Fifteen-free title check aside

Reading a minibinder's interface with an Rrf2 family regulator

The surface in question belongs to an Rrf2 family transcriptional regulator from Flavisolibacter. It has two parts, a helix with exposed basic and aromatic side chains and a stretch near the C-terminus, and a 74-residue minibinder lies across both. Every structure here is computed, and every change in binding is a model's judgment, with nothing measured at the bench.

Target sequence: MLFSKSFGYAVRGVLYITLMQDSKQFVQAEEIAVQLSAPRYFMSKILKNLVKAGVLASSKGKTGGFTVNEKTRSLSLSFLAEITDGTDMFNKCVLRLQDCDVNNPCPVHEQMHGLRQRLQALLSSASINDLLHGDKEHFIKSIATAYKPTDFNDRYANRKSHRATNRITNGKR

Starting binder: GITKDELREFQRDNGLNNIDLNDPDDVEIVKMFIEETGQPFLQLIEDPEDPDYNKALLVTLVDGELEAEIIELQ

Co-folded model of the target and the binder:
């Protein structure tokens, strides 16, 4: 996959919060997760990362949640992609060869590099605001696509261990 | 059992990479994960200076609070 699940949910989350500004300033993570059909933990981590990166602002408490800041609408899609997928995402090899570059190219390196650079240029020229044109309700429905956790959960859940337990408080183990 | 590579892939696919259990916001995210999935949270100990390097922290939810133990992976 060219982009992570996190990128898609980050863009859709920012769009949802921005569209809701006419009716509410702060949108809680649970509402966003429900509207985007995402697990709460998954959406909450994405939103926290977006606040840390300066894409969104947050406020704590029952009346709090996530909101936009002055720069949110003008941010490029490439900026969001770098937050969710890292700064090197447009240079990664499509065949997953770790050392694929101009000095050690895979068979399709030149063709795929050109496509990735055009994609990066497109995403750098597109802003959150550019995506906000159109029918609000139709757009919200179009972004409400459910993603599932991977089947890896079954192996994760069946693990057995011996235990020594410490209570985690105040962020220490 | 689970390998280190399988755990890294699971965490990345589920947005749980880079959880910091010293951060109260990330503690709440882990609580949500355990509640929503019914699964304990696993975190690889990746600091080479940690005596438990390459082991994992197994995190469970007990009476509304996280509890952790160190376990060995496959």
């Amino acid at each position: 996959m060219l982009f992570s699940k996190s990128f898609g949910y980050a863009v859709r989350g920012v769009l949802y919060i921005t569209l809701m500004q006419d009716s509410k300033q702060f949108v809680q993570a649970e509402e966003i997760a429900v509207q985007l059909s995402a697990p709460r933990y998954f959406m909450s981590k994405i939103l926290k990362n977006l606040v840390k990166a300066g894409v969104l602002a947050s406020s704590k408490g029952k009346t709090g949640g996530f909101t936009v800041n002055e720069k949110t609408r003008s941010l490029s899609l490439s900026f969001l992609a770098e937050i969710t997928d890292g700064t090197d995402m447009f240079n990664k090899c499509v065949l997953r060869l770790q050392d694929c570059d101009v000095n050690n190219p895979c068979p399709v390196h030149e063709q795929m590099h050109g496509l990735r650079q055009r994609l990066q240029a497109l995403l750098s020229s597109a802003s959150i605001n550019d995506l906000l044109h159109g029918d609000k309700e139709h757009f919200i429905k179009s972004i409400a696509t459910a993603y599932k956790p991977t089947d890896f959960n079954d192996r994760y859940a069946n693990r057995k261990s011996h235990r020594a337990t410490n209570r985690i408080t105040n962020g220490k183990r | 059992g689970i390998t280190k590579d399988e755990l890294r892939e699971f965490q990345r696919d589920n947005g749980l990479n880079n959880i910091d259990l010293n951060d109260p916001d990330d503690v709440e995210i882990v609580k949500m994960f355990i509640e929503e999935t019914g699964q304990p949270f696993l975190q690889l100990i990746e600091d080479p200076e940690d005596p438990d390097y390459n082991k994992a922290l197994l995190v469970t939810l007990v009476d509304g609070e996280l509890e952790a133990e160190i376990i060995e992976l496959q």

At the start, the binder's second helix sits against target R40, Y41, S44, K45 and K48, while its N-terminal end reaches target F152, R155 and Y156. All swaps are in the binder. Each mutant is built on and compared with the template, meaning the best design so far.

What does I2V+V62L+L66V do? Binder I2, in the N-terminal loop, rests on target F152, while V62 and L66 lie in strands with no regular target contact.

Prediction: The mutant is far less likely to bind, by the model, which cannot place it with confidence. The strand swaps might disturb the binder's own packing, but the three changes cannot be separated.

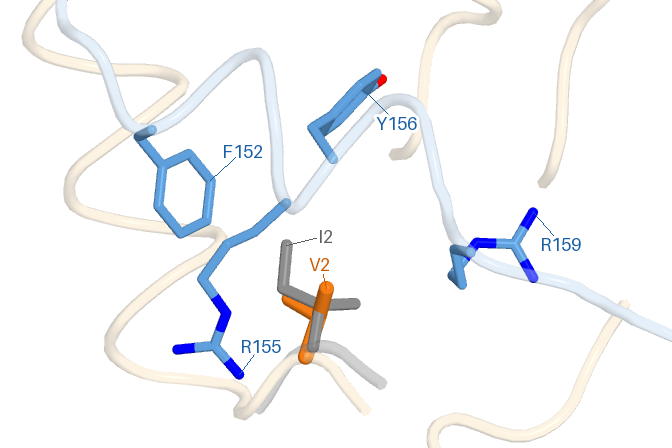
I2V overlaid on the template's pose near target F152, R155, Y156 and R159, with the old side chain gray, the new one orange and target residues blue. Dashes in these pictures mark polar contacts in a single prediction; only those that persist from model to model count as bonds in the text.

What about L58F alone? L58 sits in the binder's second strand and makes no lasting contact with the target.

Prediction: The swap is expected to enhance affinity, and it joins the template. F58 lies against target S161 and binder I71 picks up target H162, although binder F10 lets go of target F152. The larger ring probably spans a gap that leucine leaves open.

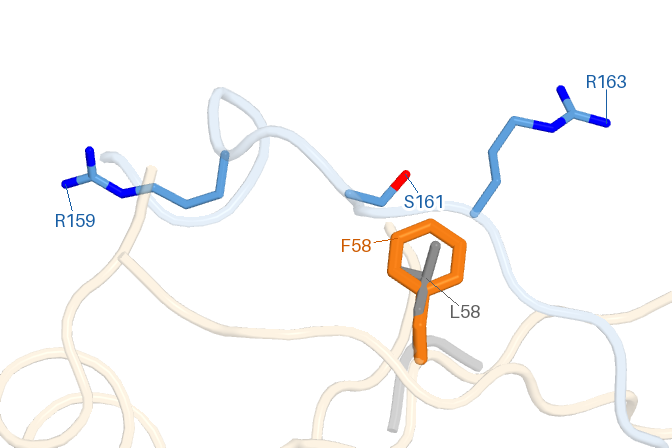
L58F beside target R159, S161 and R163.

How does E6K+D13R+I29L fare? In the template's first helix, E6 now forms a salt bridge with target R159, and D13 grazes target K5 and F42. I29, in the second helix, nestles against target Y41, S44 and K45.

Prediction: Predicted affinity falls steeply, and no reliable complex emerges. Turning two acids into bases plausibly repels this basic surface, though the altered shape at position 29 may matter too.

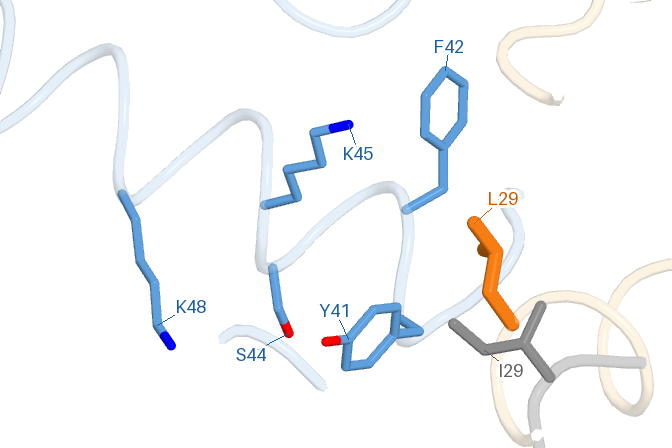
I29L among target Y41, F42, S44, K45 and K48.

Next, what happens with I2V+L7K+L16F? I2 now only brushes target Y156 and R159, L7 in the first helix skims Y156, and the loop residue L16 leans on target Y41.

Prediction: The mutant scores far below the template. V2 and K7 both reach target F152, K7 hydrogen-bonds to target N153, and F16 stays on Y41. But the binder moves, breaking the links from its E6, F10 and N14 to target R159, Y156 and Y41, respectively. The new contacts apparently do not repay those losses.

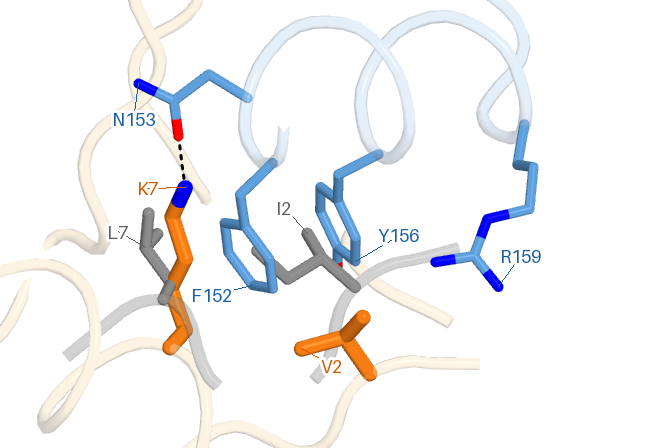
I2V and L7K near target F152, N153, Y156 and R159, with the old binder overlaid on the new pose.

What does one extra methylene do in N14Q? N14, in the first helix, hydrogen-bonds to target Y41.

Prediction: The swap is predicted to be deleterious. Q14 makes only glancing contact with target Y41 and F42. The binder shifts, its F10 and F33 leave target Y156, and its N18 backbone releases target K45. In this setting the longer amide seems unable to keep the hydrogen bond.

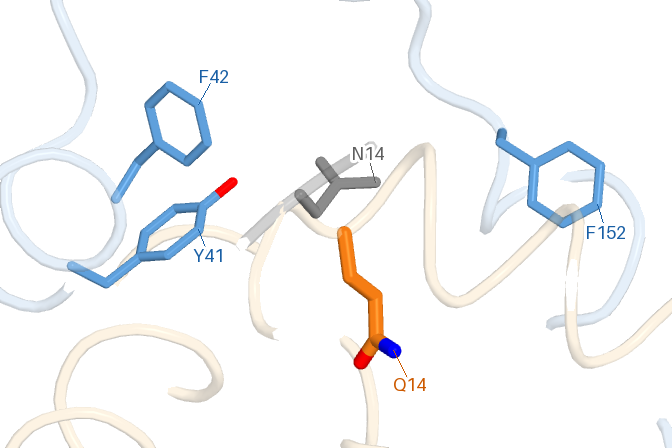
N14Q with target Y41, F42 and F152.

And I2Q? This puts a polar amide in place of the loop isoleucine that lightly touches target Y156 and R159.

Prediction: The model expects a large drop in affinity. Q2 finds no stable partner, and the repositioned binder loses its E6 bridge to target R159, its N14 bond to target Y41 and its F33 contact with target Y156. Isoleucine may help hold this end in place, though its faint contacts hardly explain so big an effect.

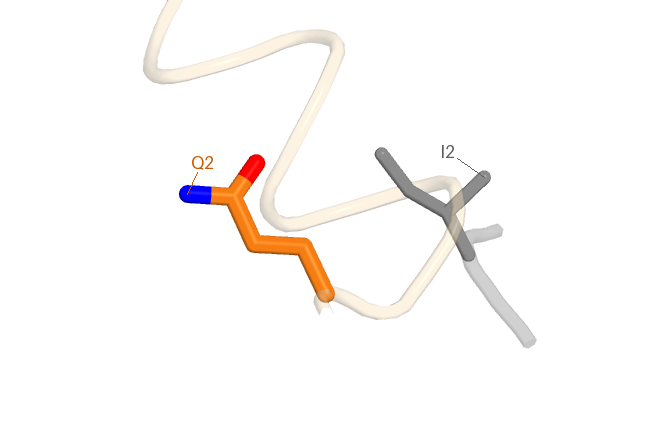
I2Q with the old binder overlaid on the new pose and no target residue near enough to draw.

What comes of Q11N+N14Q+K55M? N14 has its hydrogen bond to target Y41, while Q11 in the first helix and K55 in the second strand have no consistent target partner.

Prediction: Predicted affinity rises sharply, and all three swaps enter the template. In an adjusted pose, Q14 does hydrogen-bond to Y41, M55 grazes target I168, and N11 stays clear of the target. Binder D13 gains a salt bridge to target K5, while binder F33 and P40 lose target Y156 and binder D50 loses target R173. Since N14Q alone scores lower, the gain seems to need one or both of its companions. Shedding a lysine may suit the basic target, but that swap is not isolated.

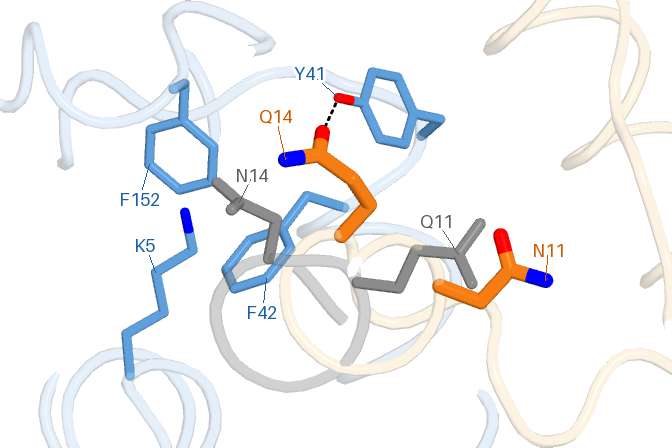
N14Q and Q11N with target K5, Y41, F42 and F152.

Where does M32E+M55Y+I70E land? M32, in the second helix, covers target R40, Y41 and S44. M55 just reaches target I168, and I70 in the third strand both lies against I168 and pairs with it backbone to backbone.

Prediction: This one scores below the template, despite new polar contacts. E32 bridges to target R40 and hydrogen-bonds to S44, Y55 meets target H162, and E70 bridges to target R163 while pairing with the H162 backbone. The binder shifts, and its N18 loses the backbone bond to target K45. The original strand pairing and nonpolar packing may be worth more than the added salt bridges.

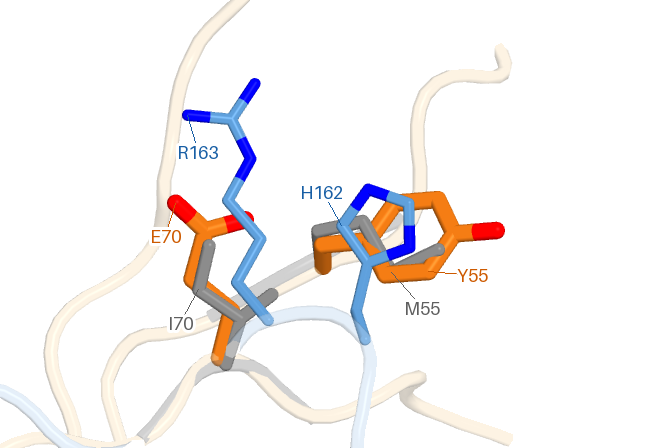
I70E and M55Y beside target H162 and R163, with the old binder overlaid on the new pose.

What is the effect of D13Q? D13 now holds target K5 through both a salt bridge and a backbone hydrogen bond.

Prediction: The swap is expected to reduce affinity greatly. Q13 has no lasting target contact, and the binder resettles with its D25 near K5, its Q14 and L16 off target Y41, and its N18 off target K45. The charge at position 13 probably anchors the first helix.

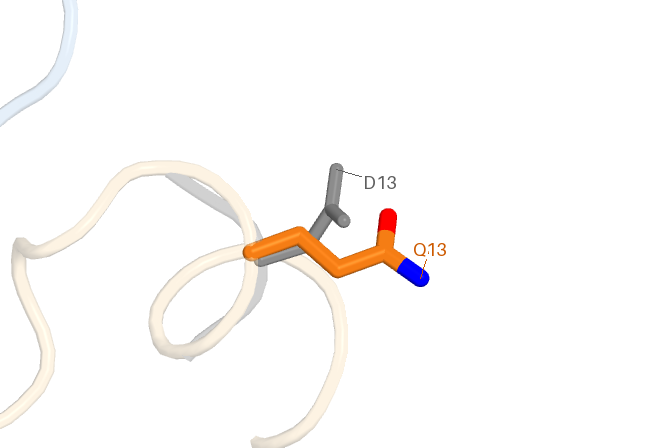
D13Q with the old binder overlaid on the new pose and no target residue within drawing range.

How does the model treat E36K? E36, in the second helix, lies against target R40 and Y41, and it binds R40 by a salt bridge and by a hydrogen bond to that residue's backbone.

Prediction: It rates binding as much less likely and finds no dependable pose. Lysine can neither accept that hydrogen bond nor pair with arginine, so attraction presumably turns into repulsion.

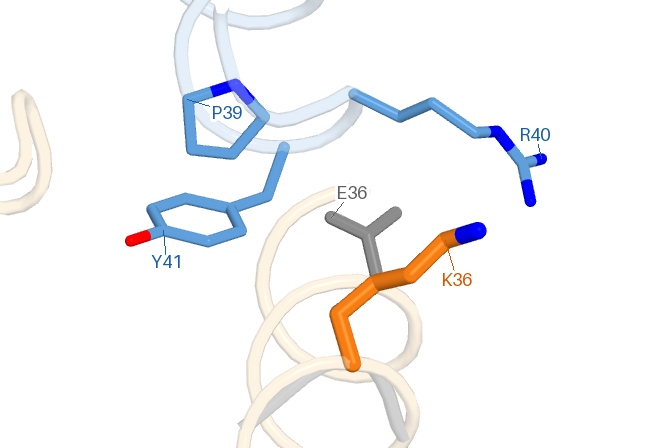
E36K overlaid on the template's pose beside target P39, R40 and Y41.

What about F10K+M55L+I70E? F10, in the first helix, rests on target D154 and Y156. M55 brushes target I168, and I70 pairs with it.

Prediction: The combination is predicted to be strongly deleterious. None of the new residues keeps a target partner. Binder D13 also loses target K5, and binder Q14 and I29 lose target Y41. Removing nonpolar support at both positions 10 and 70 is a plausible cause, though no single swap can be blamed.

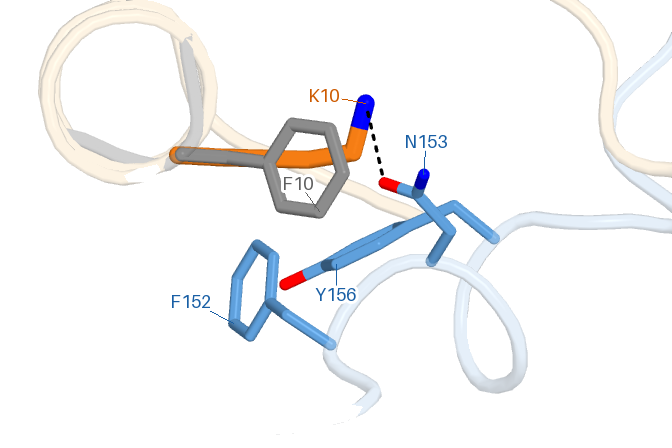
F10K near target F152, N153 and Y156, with the old binder overlaid on the new pose.

What follows from D23E+F58H+E69L? The loop residue D23 forms a salt bridge with target K48, F58 now lies against target R167, and E69 in the third strand skims target R167, I168 and T169.

Prediction: Predicted affinity plunges, and the model cannot settle on a complex. The mutant lengthens one acid, removes another and puts a smaller, more polar ring beside R167, and any of these could contribute.

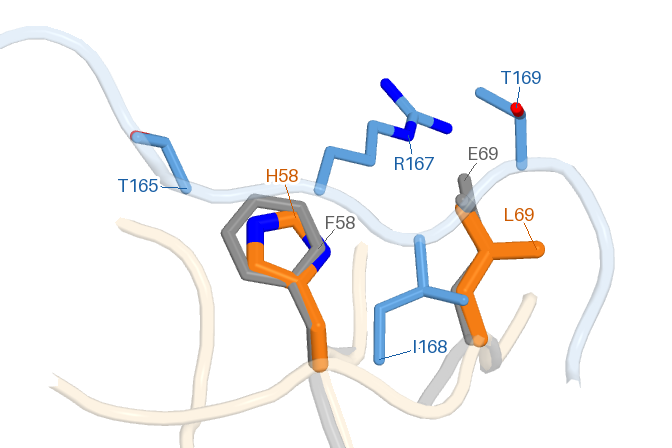
E69L and F58H overlaid on the template's pose near target T165, R167, I168 and T169.

How much does D25N change? D25, in the second helix, sits against target K48, and asparagine offers nearly the same shape without the charge.

Prediction: The mutant scores far below the template. N25 still touches K48, so the contacts do not explain the drop, although the pose moves. Weaker attraction to the nearby target lysines is one possibility.

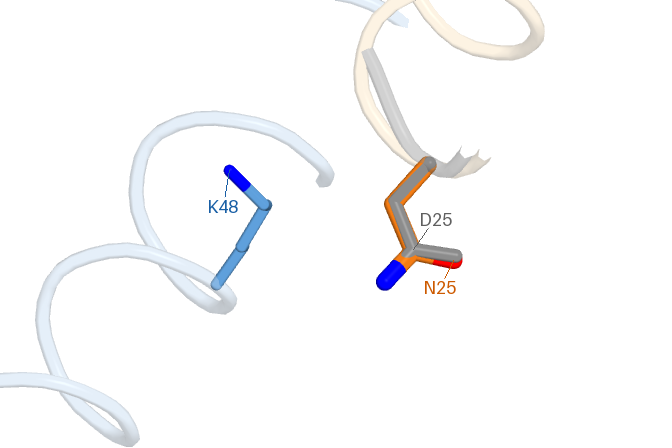
D25N beside target K48, with the old binder overlaid on the new pose.

What does R12V+L16R+E69D bring? R12, in the first helix, has no regular target contact. L16 leans on target Y41, and E69 lightly meets target residues R167 to T169.

Prediction: Binding becomes far less likely by the model, with no trustworthy placement. Arginine may be a poor substitute for leucine against Y41, and valine tends to weaken helices, but their effects are mixed with that of E69D.

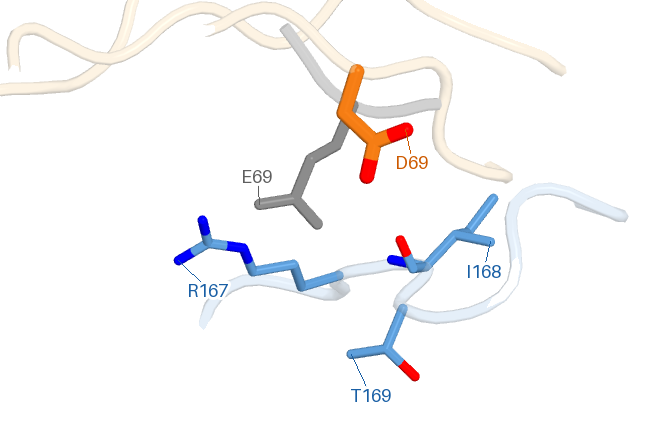
E69D overlaid on the template's pose near target R167, I168 and T169.

And what of F33I? F33, in the second helix, sets its ring against target Y41.

Prediction: Affinity is expected to fall a long way, and the model is unsure where the binder goes. Isoleucine is still hydrophobic, so the ring's size and flat face probably matter, whether for meeting Y41 or for supporting the binder's fold.

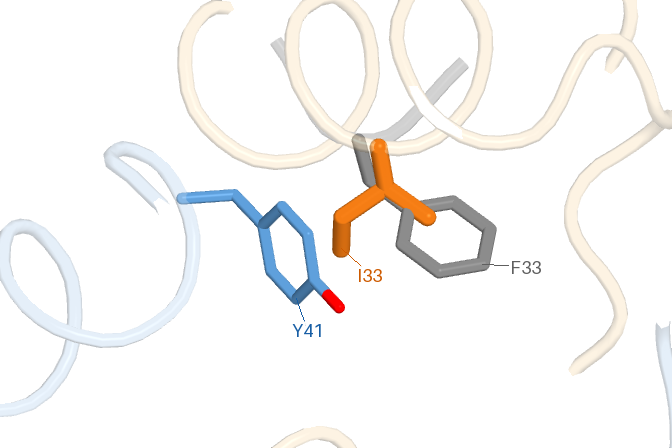
F33I overlaid on the template's pose next to target Y41.

The best design overall carries Q11N+N14Q+K55M+L58F. It scores far above the starting binder, and its predicted interface is confident.

Final binder: GITKDELREFNRDQGLNNIDLNDPDDVEIVKMFIEETGQPFLQLIEDPEDPDYNMALFVTLVDGELEAEIIELQ

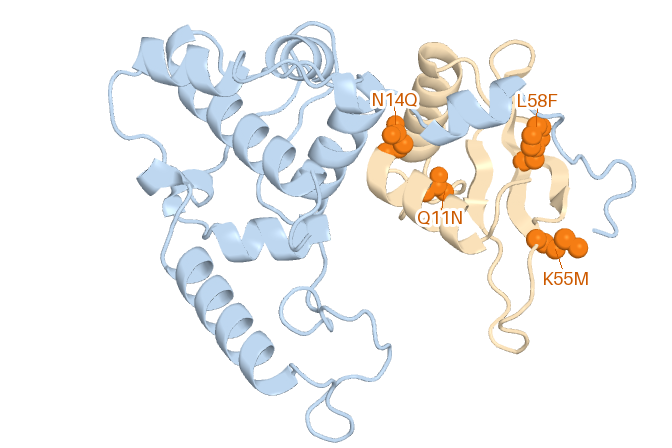
The whole final complex, with the target pale blue, the binder pale orange and the side chains that differ from the start as orange spheres.

So what does this target want? The predictions favor a nonpolar cradle around target Y41, built from binder L16, I29, M32 and F33, with the ring at position 33 best supported by a single swap. Binder Q14 adds a hydrogen bond to Y41, but is favored only in company with N11 and M55.

Around that cradle, the predictions favor acids facing the target's bases: binder D13 at target K5, E36 at R40, D23, D25 and D26 around K45 and K48, and E6 at R159. Single swaps support the acids at 13, 25 and 36. On the C-terminal patch, they favor nonpolar side chains, with binder I2 and F10 on target Y156, F58 and I71 on target R167, and I70 paired with target I168.

By the model, the things to avoid are neutralizing or reversing the interface acids, trading the aromatic at 33 for a branched side chain, and putting polar residues at the nonpolar contacts. Even a new salt bridge may not pay if the binder has to leave its established contacts to make it.